The target was the septum formation protein Maf from Selenomonadales, or possibly one domain of it.

Target sequence: MAIVLASASPRRRELLAQIGCGFTVVTSDIIEDNTQDIPPEQLVILQAKIKAQSVAAVVDRHDIVIGADTIVVLDGQVYGKPKDTHDAKCMLFSLSGREHKVITGIAVVTRDILLTDYEVTTVKMAELTAEDIQRYVISGEPMDKAGAYAIQGKGAVFIERIDGCYSNVVGMPLRKLAKLLAKVGVSVP

Starting minibinder, 67 residues: MKSTKEQLKEAIKEAIELGEKILKEKGHKESPKRFIKQLKKDLKNGLAEEKLKMAADFLEEYIKEIQ

Co-folded model of the target and the binder:
């Protein structure tokens, strides 16, 4: 029995390593689809489930596969990863000076078991100037992040406060993940 | 007599209409629509003049990108 992370995200690898979890990384060619017309909470659960199940089909039947999917939501609109630097600037302009929600779905999957959950965290972004946005986008940090920012990186200086789970904002809600892992016999740390 | 802020709001609304026409004509159905949709909501709710100036600049660049 091995733990498998079905994500290419460096942040999720760091989070899982942080809690002392031994694991390997196996990914699939699943394309993220943030255009579906379903509630955001259901969207992230569905995407996390699809990623985990696709990997579970090609690993040992006793291996435990972790999937995750993160979106940012503002005024009912889903913000995924920016398509280019212009899109990143537009996302940051839209999020500037207001609260938004970060929603991450998680799935813990074996061939016989499917467990899912999600977490919602409210994030208040500071009012950004055009110069703030330009400098940050030039750094390249936004380009693989939902909502065009990283709270764990250079974007930390833009976050006034959060209400909820910090690791959820980074990319994987560790408390809720630990609860699912316990149900399949894995204790963390 | 319209204020500078009101004139800027009107210019932005006209630019949004142009952007929507371009998106419809070019068949753009991706993330560009999200920015315009959010900006329309922001205009309804009110934006400070400095933020309106930023929006006008981003919108001008945006229209250039989607042509």
């Amino acid at each position: 029995m091995a733990i498998v992370l079905a994500s290419a995200s460096p942040r999720r690898r760091e989070l899982l390593a942080q809690i002392g979890c031994g694991f390997t990384v196996v990914t699939s060619d699943i394309i993220e689809d943030n255009t579906q017309d379903i509630p955001p909470e259901q969207l992230v659960i569905l995407q996390a489930k699809i990623k985990a199940q696709s990997v579970a089909a090609v690993v040992d039947r006793h291996d435990i596969v972790i999937g995750a999917d993160t979106i940012v939501v503002l005024d009912g609109q889903v913000y995924g990863k920016p398509k280019d630097t212009h899109d990143a600037k537009c996302m940051l302009f839209s999020l500037s000076g207001r609260e938004h929600k970060v929603i991450t779905g998680i799935a813990v999957v074996t061939r016989d078991i499917l467990l899912t959950d999600y977490e919602v965290t409210t994030v208040k972004m500071a009012e950004l100037t055009a110069e703030d946005i330009q400098r940050y986008v030039i750094s390249g940090e936004p380009m693989d992040k939902a909502g065009a920012y990283a709270i764990q990186g250079k974007g930390a200086v833009f976050i006034e406060r959060i209400d909820g789970c910090y690791s959820n904002v980074v990319g994987m809600p560790l408390r809720k993940l630990a609860k699912l892992l316990a149900k399949v016999g894995v204790s963390v740390p | 007599m319209k204020s500078t802020k009101e004139q800027l709001k009107e210019a932005i609304k006209e630019a949004i209409e142009l952007g929507e026409k371009i998106l419809k004509e070019k068949g753009h159905k991706e993330s560009p629509k999200r920015f315009i949709k959010q900006l329309k909501k922001d205009l309804k709710n009110g934006l400070a003049e400095e933020k309106l100036k930023m929006a006008a600049d981003f919108l001008e660049e945006y229209i250039k990108e989607i042509q």

The site on Maf centred on a helix bearing His86, Asp87, Lys89, Cys90 and Phe93, and on neighbouring strand and loop residues from Leu74 to Tyr79. From the binder's second helix, Ser31 and Arg34 engaged target Asp87, Phe35 lay against Cys90 and Phe93, and Gln38 reached Asp75 and Gln77. The binder's third helix covered target Phe93 and His86. All structures and binding effects described here were computed rather than measured, each effect being judged from a model's assessment of the predicted interface.

## Design 1: Q38F

By the model's reckoning, the Q38F variant was a much weaker binder than its parent, the starting design. Binder Gln38 had hydrogen-bonded to target Asp75 and Gln77. Phenylalanine kept the contact with Leu74 and reached Ser94 and Arg98, but this packing apparently could not replace the polar bonds.

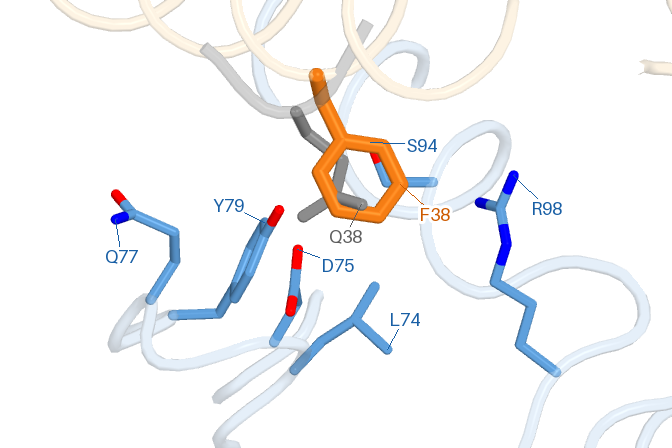
Q38F, with the old side chain in gray, the new in orange, and target residues including Leu74, Asp75 and Gln77 in blue. The close-ups each come from a single predicted structure, whose polar contacts are dashed; the text counts only contacts that most of the models share.

## Design 2: F35Y

F35Y was predicted to leave the binder holding the target far less tightly. Tyrosine lay against target Cys90 and Phe93 as phenylalanine had, but binder Lys51 and Glu61 lost their contacts with target Phe93 and His86, respectively. The added hydroxyl may have been hard to accommodate on this nonpolar patch.

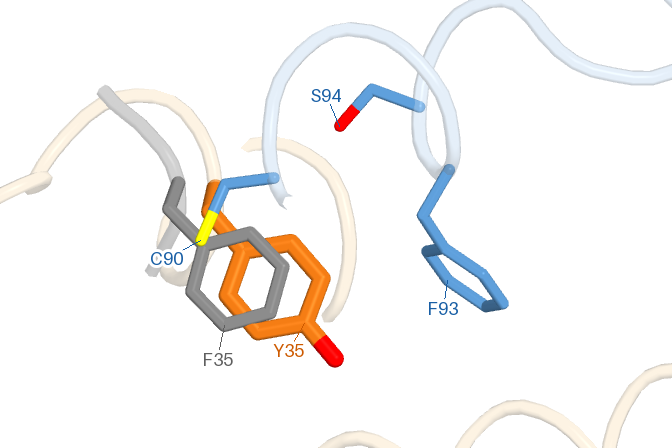
F35Y beside target Cys90, Phe93 and Ser94.

## Design 3: E30D, A55V and F58Y

When E30D, A55V and F58Y were introduced into the parent, predicted binding declined sharply. Binder Val55 lacked alanine's contact with target Phe93, while Asp30 only grazed target Lys83. Binder Tyr58 exchanged target Ile133 for Cys90 and hydrogen-bonded to the His86 backbone. This design alone could not show which mutation was responsible.

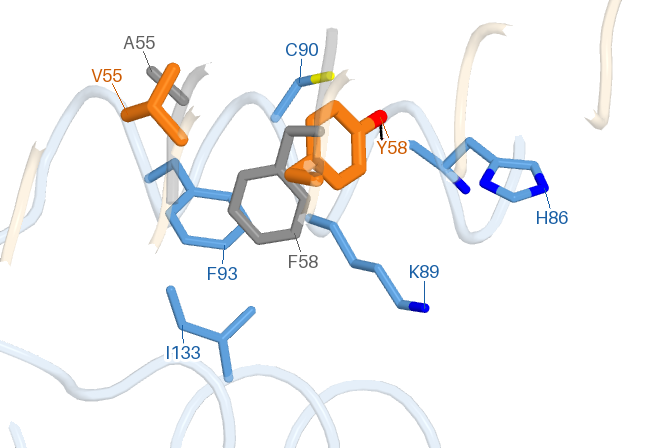
F58Y and A55V with target His86, Lys89, Cys90, Phe93 and Ile133.

## Design 4: F35I

The model flagged F35I as probably binding much more loosely than the parent. The variant could not be placed reliably on the target, so its contacts were unknown. A shorter, branched side chain plausibly failed to cover target Cys90 and Phe93 as the ring had.

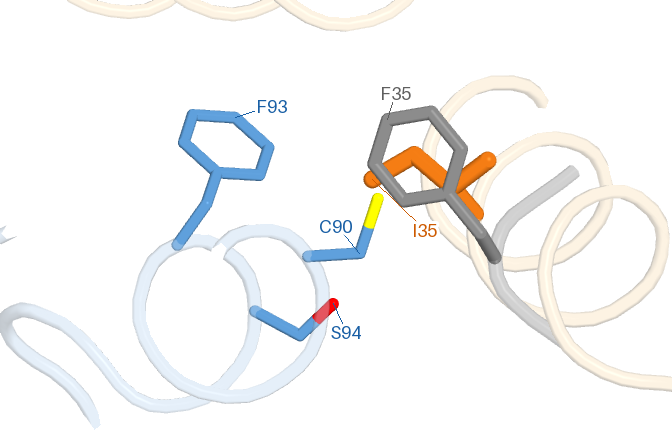
F35I near target Cys90, Phe93 and Ser94.

## Design 5: A55I

According to the structural model, A55I decreased binding. Isoleucine still touched target Phe93, but binder Lys51 and Met54 no longer did, and Gln38 lost its hydrogen bond to target Gln77. The extra bulk may have held the third helix away from the ring.

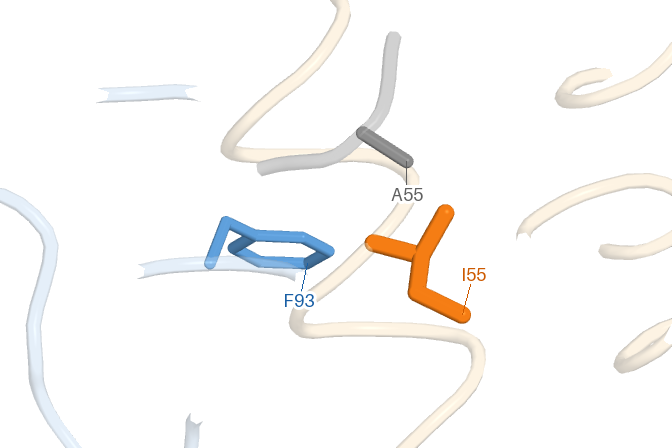
A55I beside target Phe93.

## Design 6: F58Y

For F58Y alone, the predicted binding outlook was strongly positive, and this design became the parent. In the third helix, tyrosine retained phenylalanine's packing against target Lys89 and Phe93, gave up Ile133, and added His86 and Cys90, with a backbone hydrogen bond to His86. A ring with a polar tip seemed to suit this partly polar helix face. By implication, the loss in design 3 involved A55V, E30D or both.

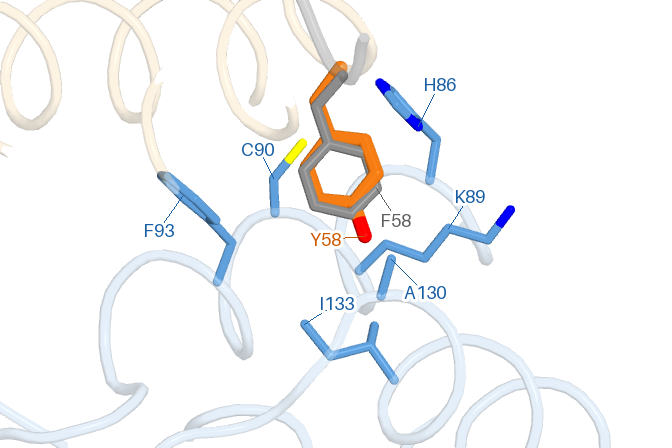
F58Y among target His86, Lys89, Cys90, Phe93 and Ile133.

## Design 7: K51V

The model rated the K51V variant a far weaker binder than the new parent. Binder Lys51 had rested on target Phe93, despite the nearby positive charge of Arg98. Valine made no lasting contact, presumably being too short, and binder Tyr58 also lost its hold on target His86.

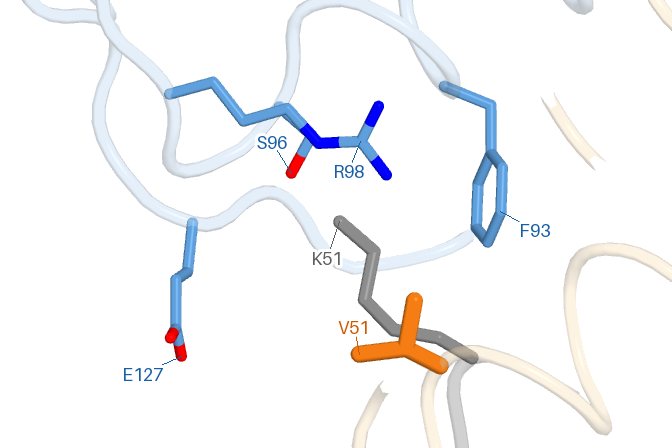
K51V with target Phe93, Ser96, Arg98 and Glu127.

## Design 8: Q7R, N45R and K51Q

Together, Q7R, N45R and K51Q were predicted to tighten binding, and all three were carried forward in the parent. Binder Gln51 preserved the packing on target Phe93 without placing a positive charge near Arg98. Binder Arg45, unlike the asparagine it replaced, reached the target and formed a salt bridge with Asp75, although it too approached Arg98. Arg7, in the binder's first helix, stayed clear of the interface. Either change at the interface could have helped, but neither was tested alone.

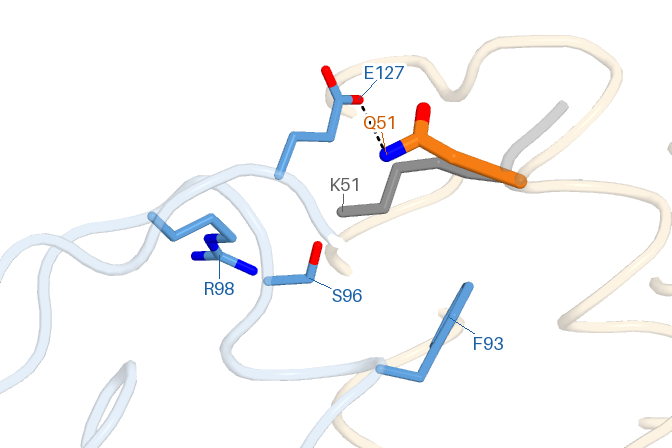
K51Q with target Phe93, Ser96, Arg98 and Glu127.

## Design 9: K41M

With K41M introduced, predicted binding held steady, and the parent was retained. Methionine still leaned on target Asp75 but lacked lysine's hydrogen bond to that residue's backbone, suggesting that the bond contributed little.

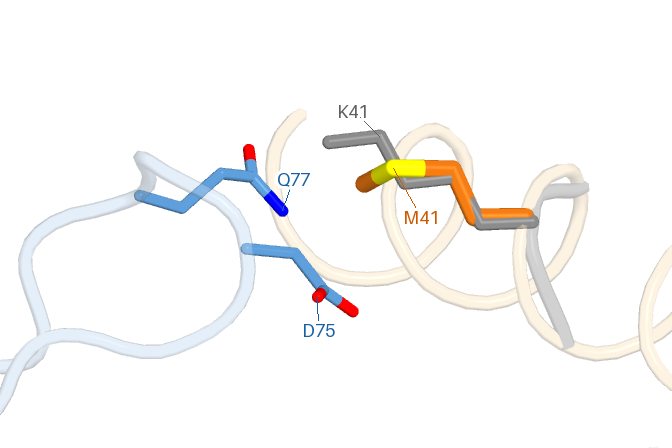
K41M beside target Asp75 and Gln77.

## Design 10: E30Q

E30Q was flagged by the model as probably indistinguishable from the parent and was not kept. Binder Glu30 had only brushed target Thr35 and Lys83, and glutamine touched target Asn34 just as lightly. Charge seemed unimportant at this edge of the interface.

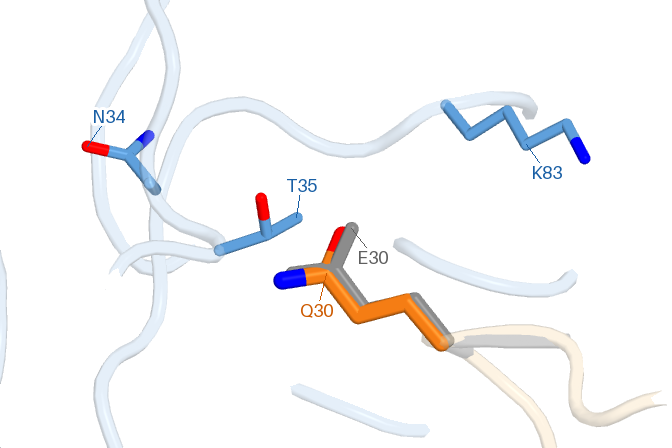
E30Q near target Asn34, Thr35 and Lys83.

## Design 11: K33Q, Q51M and M54I

In the structural model, K33Q, Q51M and M54I together greatly decreased binding. In the parent, Gln51 and Met54 had both touched target Phe93, with Met54 also reaching Ala130, whereas Lys33 had no persistent partner. No reliable arrangement emerged for the variant, so contacts could not explain the loss.

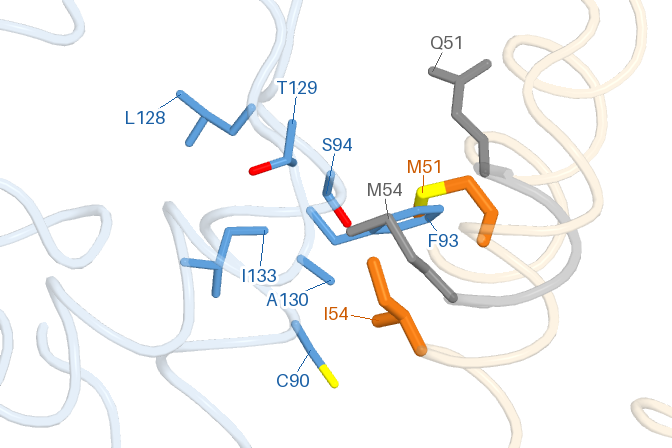
M54I and Q51M overlaid on the parent's pose, near target Phe93, Thr129, Ala130 and Ile133.

## Design 12: A55L

The computed binding outlook for A55L was strongly negative. Leucine maintained contact with target Phe93, but binder Phe35 lost that ring and Tyr62 lost target Cys90. As with isoleucine, a larger side chain here appeared to displace its neighbours.

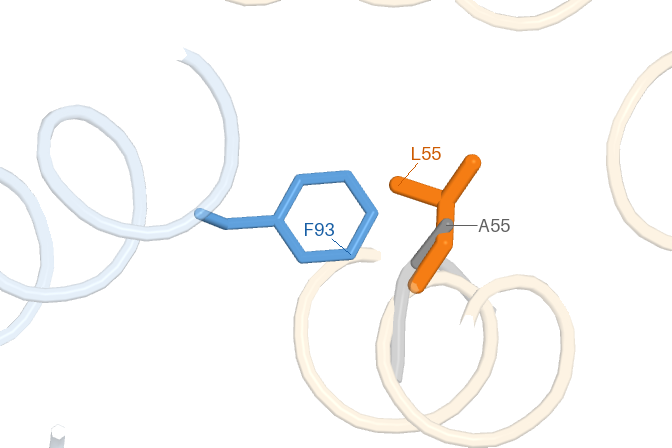
A55L beside target Phe93.

## Design 13: E30D, S31W and Q38M

By the model's estimate, the variant carrying E30D, S31W and Q38M bound much more weakly than the parent. Neither binder Asp30 nor Trp31 held a target contact, so serine's hydrogen bond to target Asp87 was gone. Binder Met38 lay against target Leu74, Asp75 and Gln77 but lacked glutamine's bond to Asp75. Losing these polar links was a plausible cause, though their effects could not be separated.

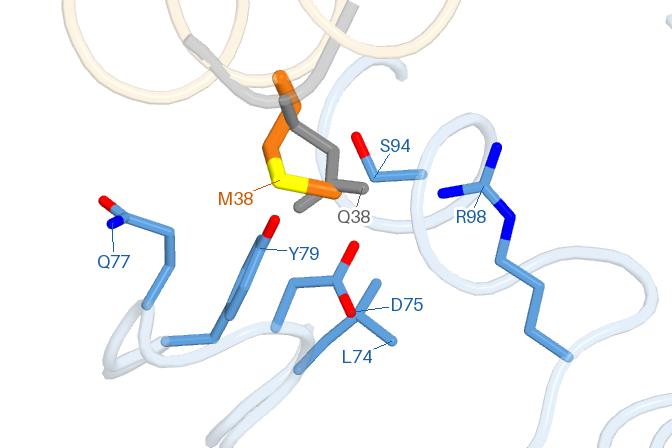
Q38M among target Leu74, Asp75, Gln77 and Tyr79.

## Design 14: R34H

R34H was expected to leave the binder attached less tightly. Binder Arg34 had formed a salt bridge with target Asp87. Histidine offered a hydrogen bond instead, and binder Ser31 lost Asp87 altogether. New packing against target Cys90 and Met91 apparently did not make up for the charged pair.

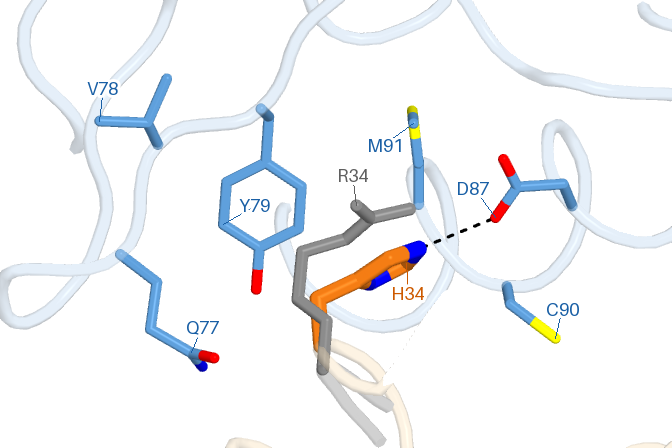
R34H with target Gln77, Tyr79, Asp87, Cys90 and Met91.

## Design 15: F35W, K37A and Q38M

When F35W, K37A and Q38M entered the parent, modelled binding fell steeply. Binder Trp35 kept target Cys90 but exchanged Phe93 for His86, Ala37 no longer reached target Gln77, and Met38 shifted from target Leu74 and Asp75 to Gln77 and Tyr79. Any of these changes along the second helix might have contributed.

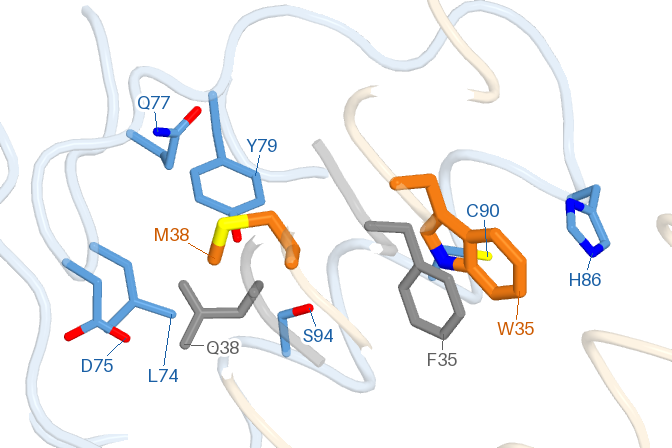
Q38M and F35W with target Leu74, Asp75, Gln77, Tyr79, His86 and Cys90.

## Design 16: S31Y, D42S and Q51W

The combination of S31Y, D42S and Q51W was flagged in the prediction as far looser than the parent. The original residues had supplied, respectively, a hydrogen bond to target Asp87, a salt bridge with Arg98 and packing on Phe93. The variant's position on the target was too uncertain to show which mattered.

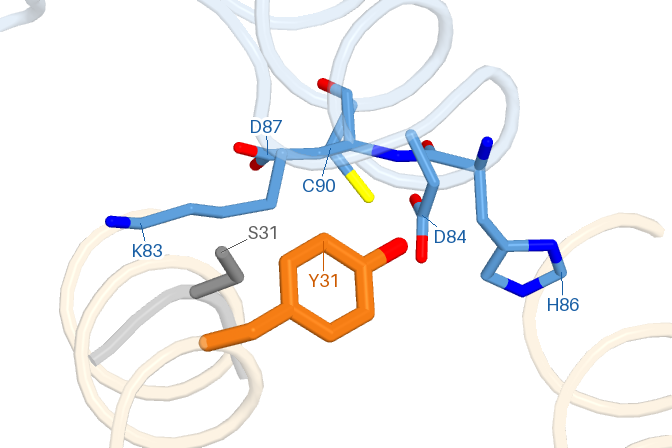
S31Y near target Lys83, Asp84, His86 and Asp87.

## Design 17: E30D, K41Q and D42Y

According to the model, E30D, K41Q and D42Y left binding essentially unaffected, and the parent stayed in place. Binder Tyr42 replaced aspartate's salt bridge to target Arg98 with packing and hydrogen bonds involving Arg98 and Ser94. Binder Asp30 remained peripheral, Gln41 scarcely reached target Asp75, and Arg45 lost its salt bridge there. Gains and losses may have cancelled.

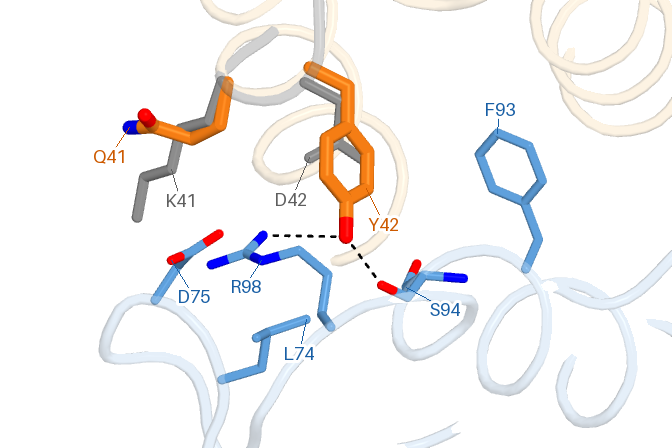
D42Y and K41Q with target Asp75, Ser94 and Arg98.

## Design 18: M54F

For M54F, the predicted outlook for binding was markedly unfavourable. Phenylalanine kept methionine's contacts with target Phe93 and Ala130 and added Ile133. However, binder Tyr58 lost its backbone hydrogen bond to target His86, and Glu61 its packing there, suggesting that the rigid ring shifted the third helix.

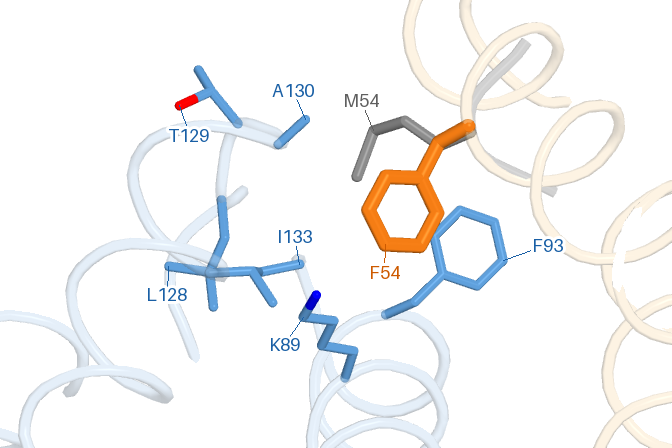
M54F among target Phe93, Ala130 and Ile133.

## Requirements of the site

The best design overall was design 8, which carried Q7R, N45R, K51Q and F58Y and was predicted to bind far better than the starting sequence, through a confidently modelled interface.

Final sequence: MKSTKERLKEAIKEAIELGEKILKEKGHKESPKRFIKQLKKDLKRGLAEEQLKMAADYLEEYIKEIQ

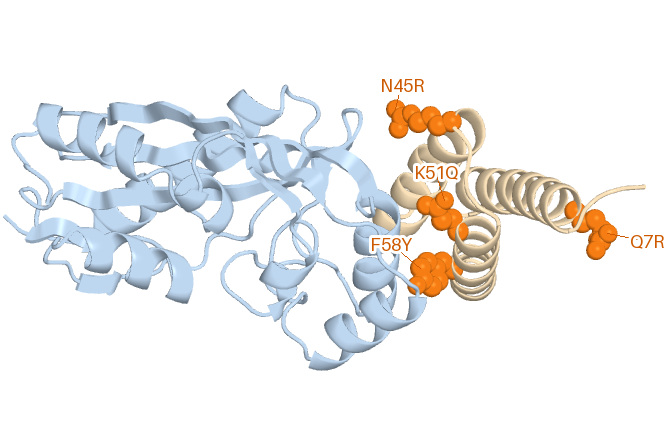
The final complex, with the target in pale blue, the binder in pale orange and the mutated side chains as orange spheres.

The predictions favoured a close fit around target Cys90 and Phe93. On the binder, this meant phenylalanine at 35, a small alanine at 55, a flexible methionine at 54 and, at 51, a side chain long enough to reach Phe93, such as glutamine or lysine. Tyrosine at 58, which extended the contact to target His86, gave the only gain attributable to a single mutation. Added bulk at 54 or 55, valine at 51 and every replacement tried at 35 were disfavoured.

Around this core, the predictions favoured polar partners for the target's aspartates: binder Arg34 and Ser31 for Asp87, and Gln38 and possibly Arg45 for Asp75. The evidence for positions 31 and 45 came only from combined mutations. Histidine at 34 lowered predicted binding, as did every design with a large aromatic residue at 31 or a hydrophobic one at 38. Binder positions 30 and 41 appeared more tolerant, and 42 accepted tyrosine in one combination, but changes there brought no predicted gain.